Redesigning a nanobody against CMD65_01105

The target is the nucleoid-associated protein CMD65_01105 from Gammaproteobacteria, or possibly one domain of it: MSFLDKMKDAKNVYDNVKKAQQEIEKISVEGQAGGGSVKVKVKGNHQIVDIIIEEPVRVGDAKILNDLIIAACNDAMNKLDKEIKSKMGGIMNIPTGFKLPF

The starting nanobody, numbered sequentially along its chain: QVQLQESGGGLVQPGGSLRLSCAASGSNLIVYSMGWYRQVPGKERELVATILRSGSTLFADSARGRFTISRGNAKNTVYLQMNNLKPEDTAVYYCWSLARSPDVRLTWGQGTQVTVSS

The predicted pose of the binder on its target:
């Protein structure tokens, strides 16, 4: 394998990783808990961008509110992980042992 | 799952009274709070009254002094007593519960029409 062939392979890996990161950045998912009474929206970079809480939950027991927020956040992150894996399955040509930026 | 059984409502003249009831049931049910929303067509829903597990109550400003919320002798049953009713109180009233059976969730009833004719 020539030096130029090795450089072309490295560029191809870089381009595939960059393309995958761009697709991941487009992802938005919504988690929920408490029968939809708490909803959490997250983006592909794992940033929480919205939390929507029904008024009966907001004015009630604080421990119930906290538990539902946590459950909705965890649901959102689980959904995000699944969506990222689905996107990576369609784009991946990444060598064994190479870590993704998340 | 939580099931809500609602009753009461109907047509009354201004100044009249109505009593709504709501009973929550479910397997291994723990009720944390119950109450009523109301929905006037074309307007946002309003949280009218809440009773917490502690017995503490909360009311919307529009209902304070005229409405009371209480527990009945039957398990997980609550009543909304609405006195001195006004045409502005005309709405669909939805019972809700925040309860565990087995997961915590907010559950809504099917709604009860209250009409106060002027």

Every structure here is a prediction, and every verdict on binding is computed from those structures rather than measured.

1. Problem: The binder's Leu106, in CDR3, rests against the target's Ser37, Glu54 and Pro56 and shares a backbone hydrogen bond with Gly34. What does alanine do in its place? Solution: The substitution is predicted to be severely damaging, and no reliable binding pose emerges. A lone methyl group probably cannot fill leucine's space. The starting design remains the parent, the best so far.

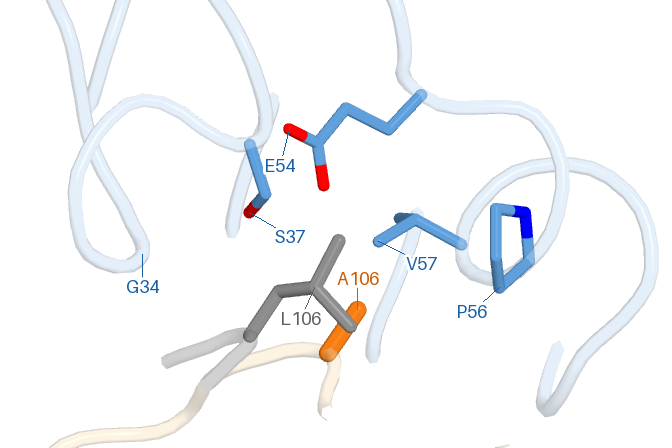
Alanine in place of Leu106 near the target's Gly34, Ser37, Glu54 and Pro56, with the old side chain gray, the new one orange and target residues blue. Each close-up shows one of several predicted models, with close polar atoms joined by dashes; some don't hold up in repeat predictions, and the text doesn't count them.

2. Problem: Leu58 in CDR2 touches the target's Val59, and Val104 in CDR3 touches its Leu68. How do asparagine in place of Leu58 and glutamine in place of Val104 fare? Solution: Together they are predicted to be highly damaging, leaving the pose uncertain. Polar amides likely suit these greasy partners poorly, though either could be responsible.

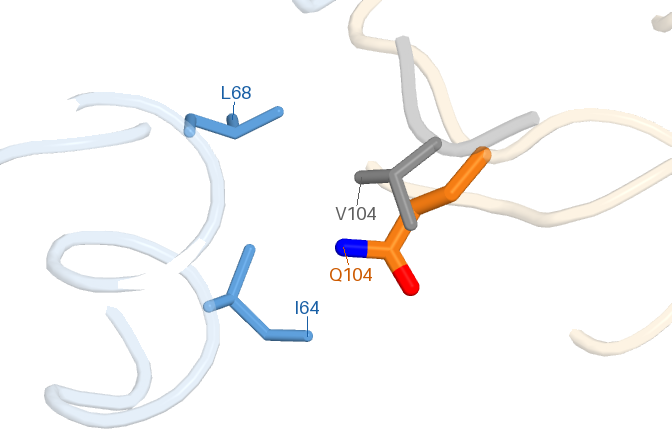
Glutamine in place of Val104 beside the target's Ile64 and Leu68, with the variant overlaid on the parent's pose.

3. Problem: Leu52 in CDR2 only grazes the target's Gly60, while Val104 meets its Leu68. What about arginine in place of Leu52 and isoleucine in place of Val104? Solution: This pair is predicted to be advantageous and enters the parent. Arg52 hydrogen-bonds to the target's Val59 backbone and lies against Gly60, and the larger Ile104 reaches both Ile64 and Leu68. In the binder's framework, Tyr37 gains a hydrogen bond to the target's Glu55, and Trp108 meets its Pro56. Either substitution, or both, may supply the benefit.

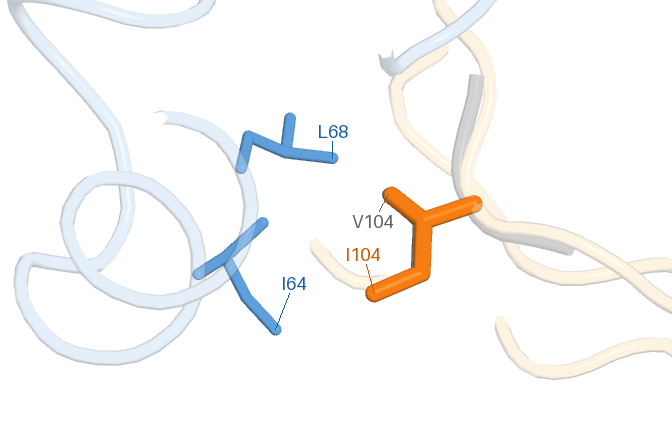
Isoleucine in place of Val104, with the target's Ile64 and Leu68.

4. Problem: Leu58 leans on the target's Val59. What follows from isoleucine in its place? Solution: The swap is predicted to be tolerated, with no real gain, so the parent keeps leucine. Ile58 still meets Val59, although the binder's Tyr37 loses its bond to the target's Glu55. Similar size and greasiness seem sufficient here.

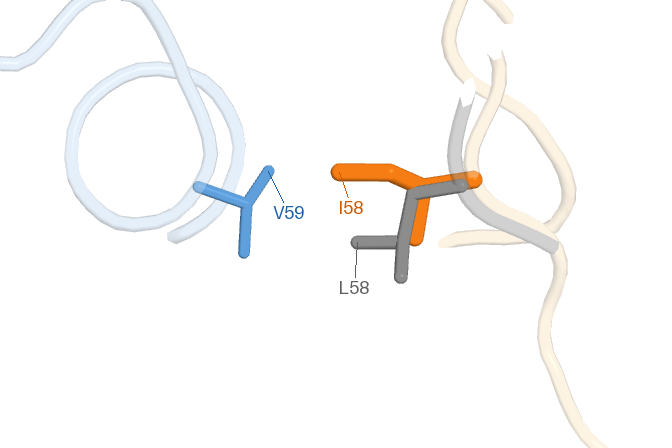
Isoleucine in place of Leu58, next to the target's Val59.

5. Problem: Leu98 in CDR3 sits against the target's Val57 and Ile64. What happens with phenylalanine in its place? Solution: The ring is predicted to be very damaging. It adds contacts with the target's Pro56 and Leu68, but the binder's Tyr37 loses its hold on the target's Glu55 and Pro56, and Arg52 loses its backbone bond to Val59. The extra bulk may wedge neighbouring contacts apart.

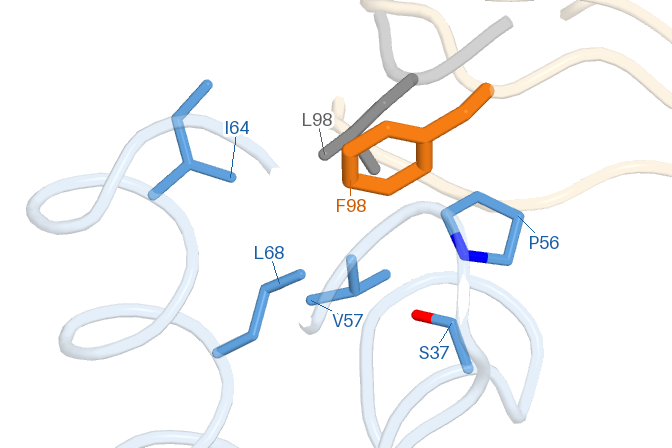
Phenylalanine in place of Leu98 among the target's Pro56, Val57, Ile64 and Leu68.

6. Problem: Arg105 in CDR3 lies over the target's Gly34 and Gly35. How does glutamine do in its place? Solution: Glutamine is predicted to be tolerated, leaving things about level, and is not adopted. It touches only Gly34, which suggests that this glycine loop does not need a positive charge.

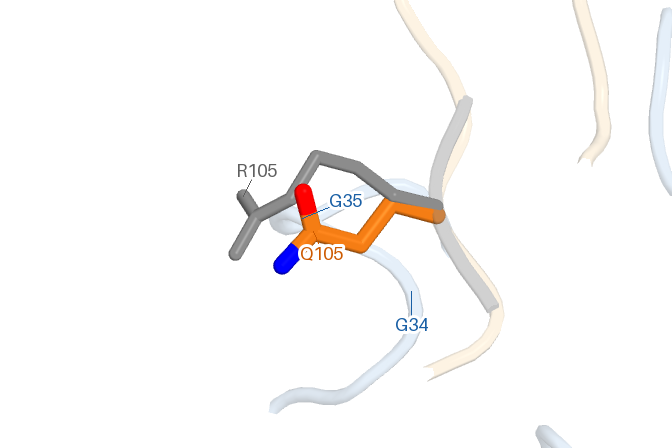
Glutamine in place of Arg105, by the target's Gly34 and Gly35.

7. Problem: Arg53 in CDR2 has no consistent contact with the target. What does serine in its place bring? Solution: Serine is predicted to be advantageous and joins the parent. It hydrogen-bonds to the target's Asp61 through both backbone and side chain. The binder's Thr50 now meets the target's Val59, while Leu47 leaves its Glu55. A small hydroxyl side chain probably lets the loop settle close to the aspartate.

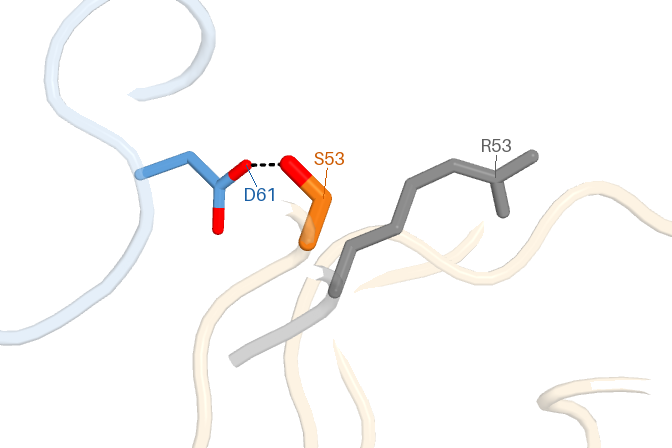
Serine in place of Arg53, with the target's Asp61.

8. Problem: Ile104 touches the target's Ile64 and Leu68, and Leu106 its Gly34, Ser37, Glu54 and Pro56. What of tyrosine in place of Ile104 with glutamine in place of Leu106? Solution: The combination is predicted to be strongly damaging. Tyr104 hydrogen-bonds to the target's Asp67 and Gln106 to its Glu54, but position 106 loses Pro56 and the pose shifts. The binder's Tyr37 and Thr50 let go of the target's Glu55 and Val59. New polar bonds apparently cannot repay the disturbed fit.

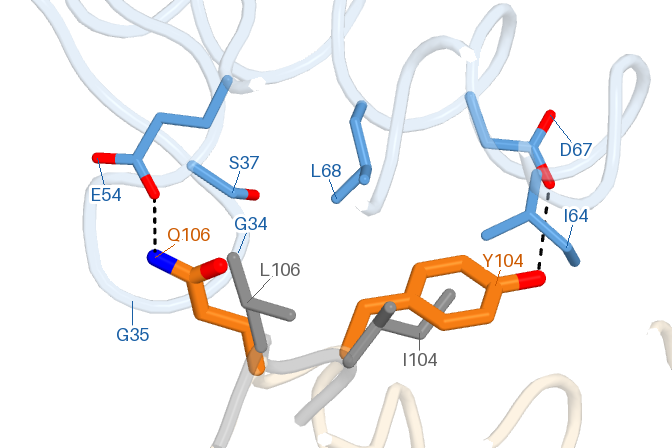
Tyrosine in place of Ile104 and glutamine in place of Leu106, with the target's Gly34, Glu54, Ile64, Asp67 and Leu68.

9. Problem: Ser33 in CDR1 skims the target's Gly60 and Asp61, and Ser53 bonds to that aspartate. How do tyrosine in place of Ser33 and glycine in place of Ser53 fare? Solution: They are predicted to be severely damaging, with no dependable pose. Glycine removes a bonding hydroxyl and tyrosine may crowd the target's loop, but the effects cannot be separated.

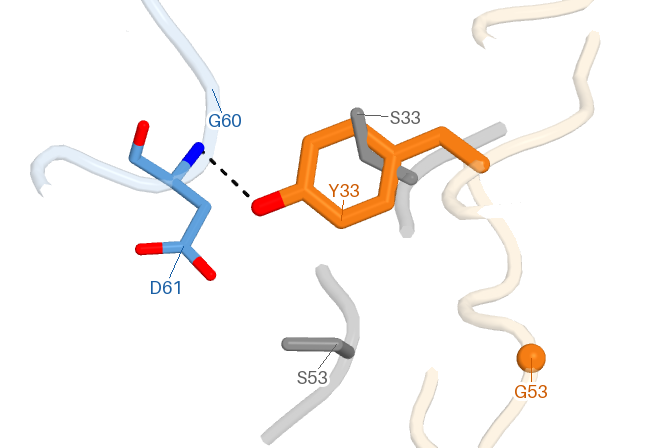
Tyrosine in place of Ser33 and glycine in place of Ser53, near the target's Gly60 and Asp61.

10. Problem: Tyr32 in CDR1 contacts the target's Ile64. What changes with serine in its place? Solution: Little does, as serine is predicted to be tolerated, and the parent retains tyrosine. Ser32 still touches the target's Ile64, though the binder's Leu98 no longer does. The ring looks dispensable.

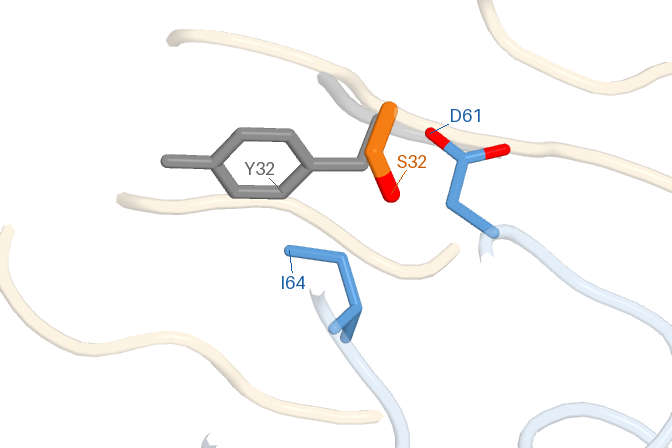
Serine in place of Tyr32, with the target's Asp61 and Ile64.

11. Problem: Tyr32 meets the target's Ile64, while Arg52 bonds to its Val59 backbone and touches Gly60. What about phenylalanine in place of Tyr32 and leucine in place of Arg52? Solution: The pair is predicted to be damaging. Phe32 keeps its contact, but Leu52 merely brushes the target. The binder's Tyr37 and Thr50 lose the target's Glu55 and Val59, although Arg45 gains a salt bridge to its Glu54 and Leu47 touches Glu55. Since position 32 accepts serine, losing arginine is the likelier cause.

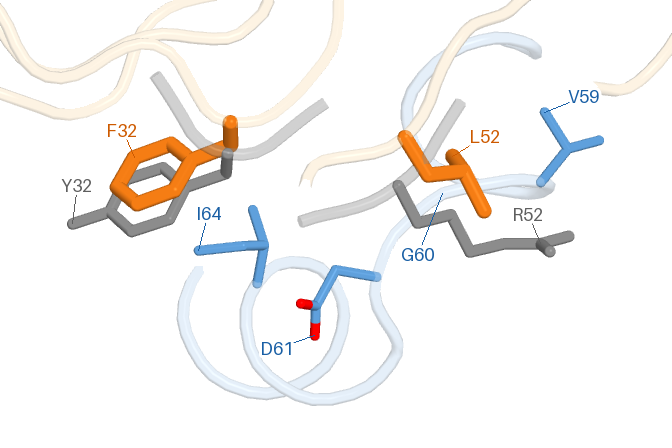
Phenylalanine in place of Tyr32 and leucine in place of Arg52, with the target's Val59, Gly60 and Ile64.

12. Problem: Ser33 lightly touches the target's Gly60 and Asp61, and Arg52 holds its Val59 and Gly60. What comes of alanine in place of Ser33 and asparagine in place of Arg52? Solution: No convincing pose is found for this pair, which is predicted to be highly damaging. Asparagine may be too short to replace arginine, though alanine could also contribute.

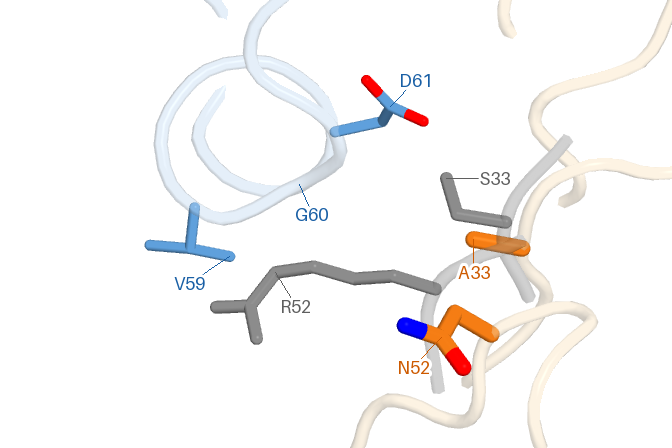
Alanine in place of Ser33 and asparagine in place of Arg52, near the target's Val59, Gly60 and Asp61.

13. Problem: Arg52 bonds to the target's Val59 backbone, and Leu106 nestles against its Ser37, Glu54 and Pro56. How do lysine in place of Arg52 and serine in place of Leu106 do? Solution: These substitutions are predicted to be very damaging, and the pose becomes unreliable. Shrinking Leu106 could explain that alone, as in trial 1, so lysine's own effect remains unknown.

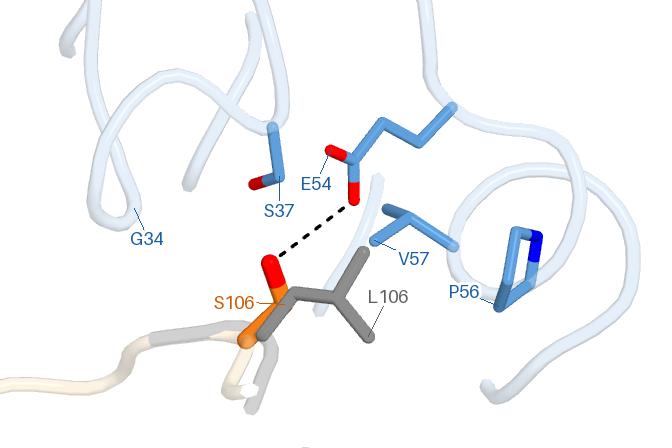
Serine in place of Leu106, by the target's Gly34, Ser37, Glu54 and Pro56.

14. Problem: Leu98 lines up with the target's Val57 and Ile64, and Arg105 with its Gly34 and Gly35. What about isoleucine in place of Leu98 and methionine in place of Arg105? Solution: The two are predicted to be advantageous, and the parent takes both. Ile98 touches just Val57, while Met105 covers both glycines without a charge. These contacts do not explain the gain, and neither substitution can claim it alone.

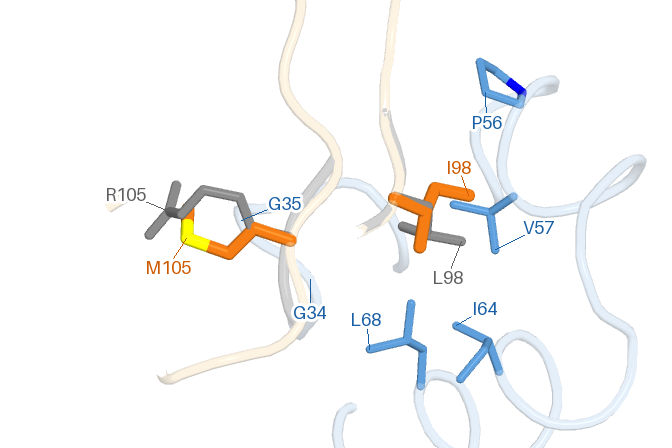
Isoleucine in place of Leu98 and methionine in place of Arg105, with the target's Gly34, Gly35, Val57 and Ile64.

15. Problem: Arg52 now bonds to the backbone of the target's Val59 and Gly60, and Ser53 to its Asp61. What do tyrosine in place of Arg52 and threonine in place of Ser53 do? Solution: They are predicted to be strongly damaging. Tyr52 hardly reaches the target, Thr53 makes no lasting contact, and the binder's Thr50 and Leu58 lose the target's Val59. Ile98 gains the target's Pro56 and Ile64, but this apparently cannot offset CDR2's lost grip.

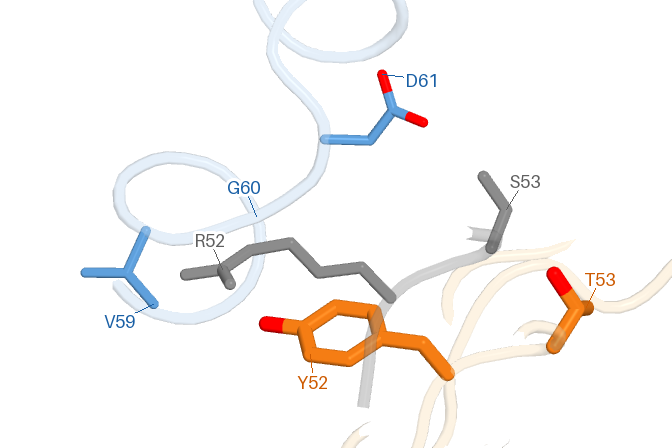
Tyrosine in place of Arg52 and threonine in place of Ser53, with the target's Val59, Gly60 and Asp61.

16. Problem: Leu106 contacts the target's Ser37, Glu54 and Pro56, with a backbone bond to Gly34. How does tyrosine fare in its place? Solution: This single substitution is predicted to be severely damaging. Tyr106 keeps Ser37 and Glu54 and reaches Val57, but gives up Pro56 and the Gly34 bond. With smaller residues also faring badly, the site seems to need leucine's size and shape.

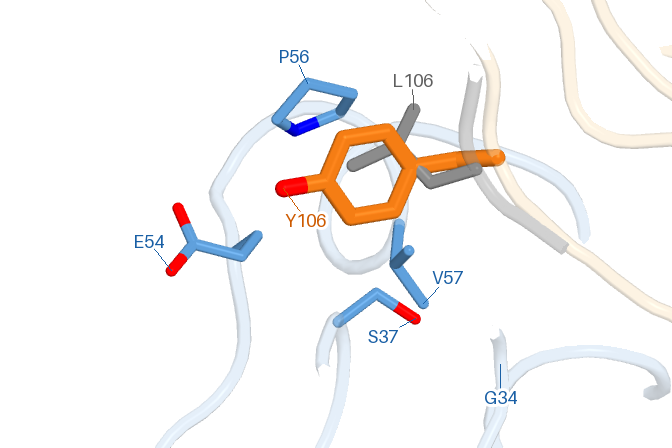
Tyrosine in place of Leu106 among the target's Gly34, Ser37, Glu54, Pro56 and Val57.

17. Problem: Arg52 and Ser53 hydrogen-bond along the target's Val59, Gly60 and Asp61. What follows from threonine in place of Arg52 and alanine in place of Ser53? Solution: Together they are predicted to be highly damaging. Neither stays in contact, and the binder's Thr50 loses the target's Val59, though Ile98 gains its Pro56. Threonine probably lacks the reach, and alanine has no hydroxyl to offer.

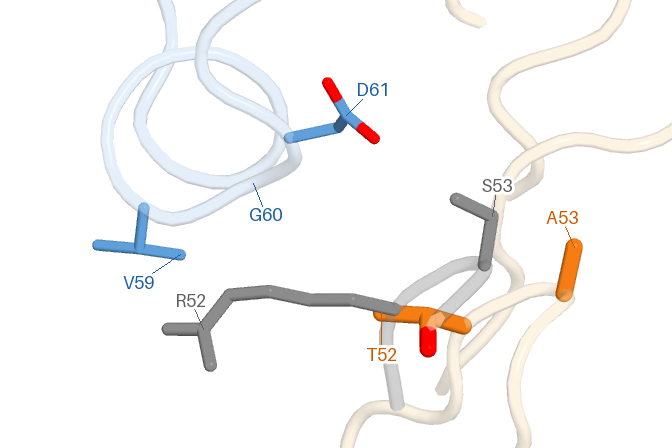
Threonine in place of Arg52 and alanine in place of Ser53, near the target's Val59, Gly60 and Asp61.

18. Problem: Ser53 bonds to the target's Asp61, and Ile104 spans its Ile64 and Leu68. What about lysine in place of Ser53 and threonine in place of Ile104? Solution: This pairing is predicted to be damaging. Like the original arginine, Lys53 finds no stable partner despite the nearby negative charge. Thr104 retains only Leu68, while the binder's Ile98 picks up the target's Pro56. Both losses plausibly contribute.

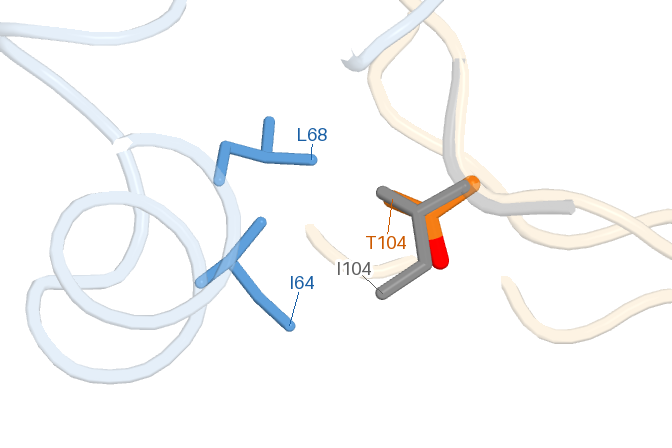
Threonine in place of Ile104, with the target's Ile64 and Leu68.

19. Problem: Ser53 pairs with the target's Asp61, and Leu58 with its Val59. How do asparagine in place of Ser53 and phenylalanine in place of Leu58 fare? Solution: The result is predicted to be very damaging. Both positions lose steady contact, although the binder's Leu47 and Ile98 gain the target's Glu55 and Pro56. The larger side chains may keep CDR2 from seating closely.

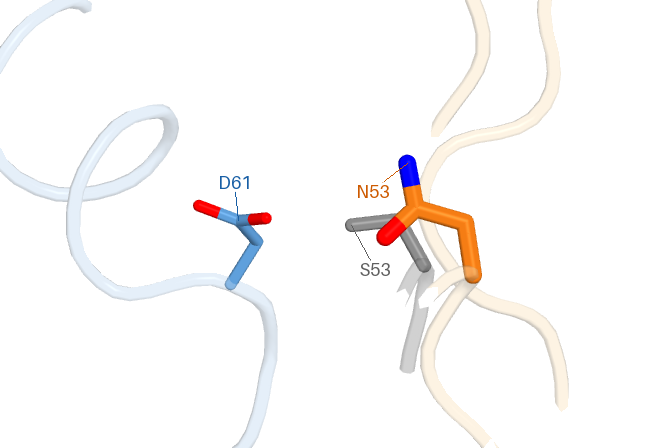
Asparagine in place of Ser53, near the target's Asp61.

The best design is the parent from trial 14, carrying Arg52, Ser53, Ile98, Ile104 and Met105. It is predicted to bind far better than the start, with moderate confidence in the modelled interface.

Its sequence: QVQLQESGGGLVQPGGSLRLSCAASGSNLIVYSMGWYRQVPGKERELVATIRSSGSTLFADSARGRFTISRGNAKNTVYLQMNNLKPEDTAVYYCWSIARSPDIMLTWGQGTQVTVSS

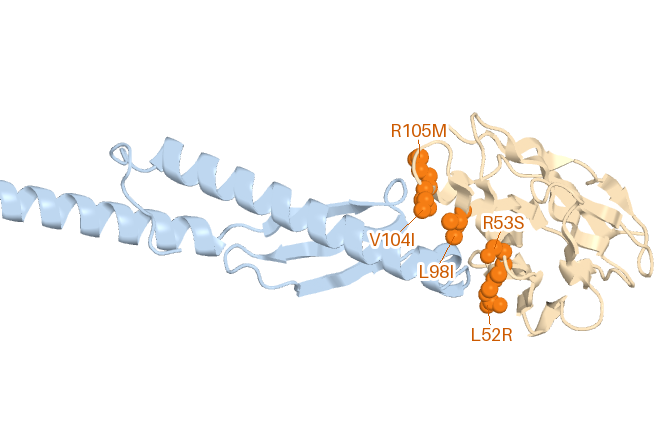
The final complex, with the target pale blue, the binder pale orange and side chains that differ from the start as orange spheres.

For this target, the predictions favor medium-sized hydrophobic side chains in CDR3: leucine at 106 against the target's Ser37, Glu54 and Pro56, isoleucine at 104 across its Ile64 and Leu68, and isoleucine or leucine at 98 on its Val57. In CDR2 they favor arginine at 52 to reach the target's Val59 and Gly60 backbone, serine at 53 to bond with its Asp61, and leucine or isoleucine at 58 on its Val59. The binder's Tyr37, Trp96 and Trp108 surround the target's Pro56, though none is varied here. Positions 32 and 105 are more forgiving.

The predictions argue against aromatic rings at 98 or 106, shrinking Leu106, and giving up the hydrogen bonds of Arg52 and Ser53. Polar residues at 58 or 104 also look unfavorable, although that evidence comes only from paired substitutions.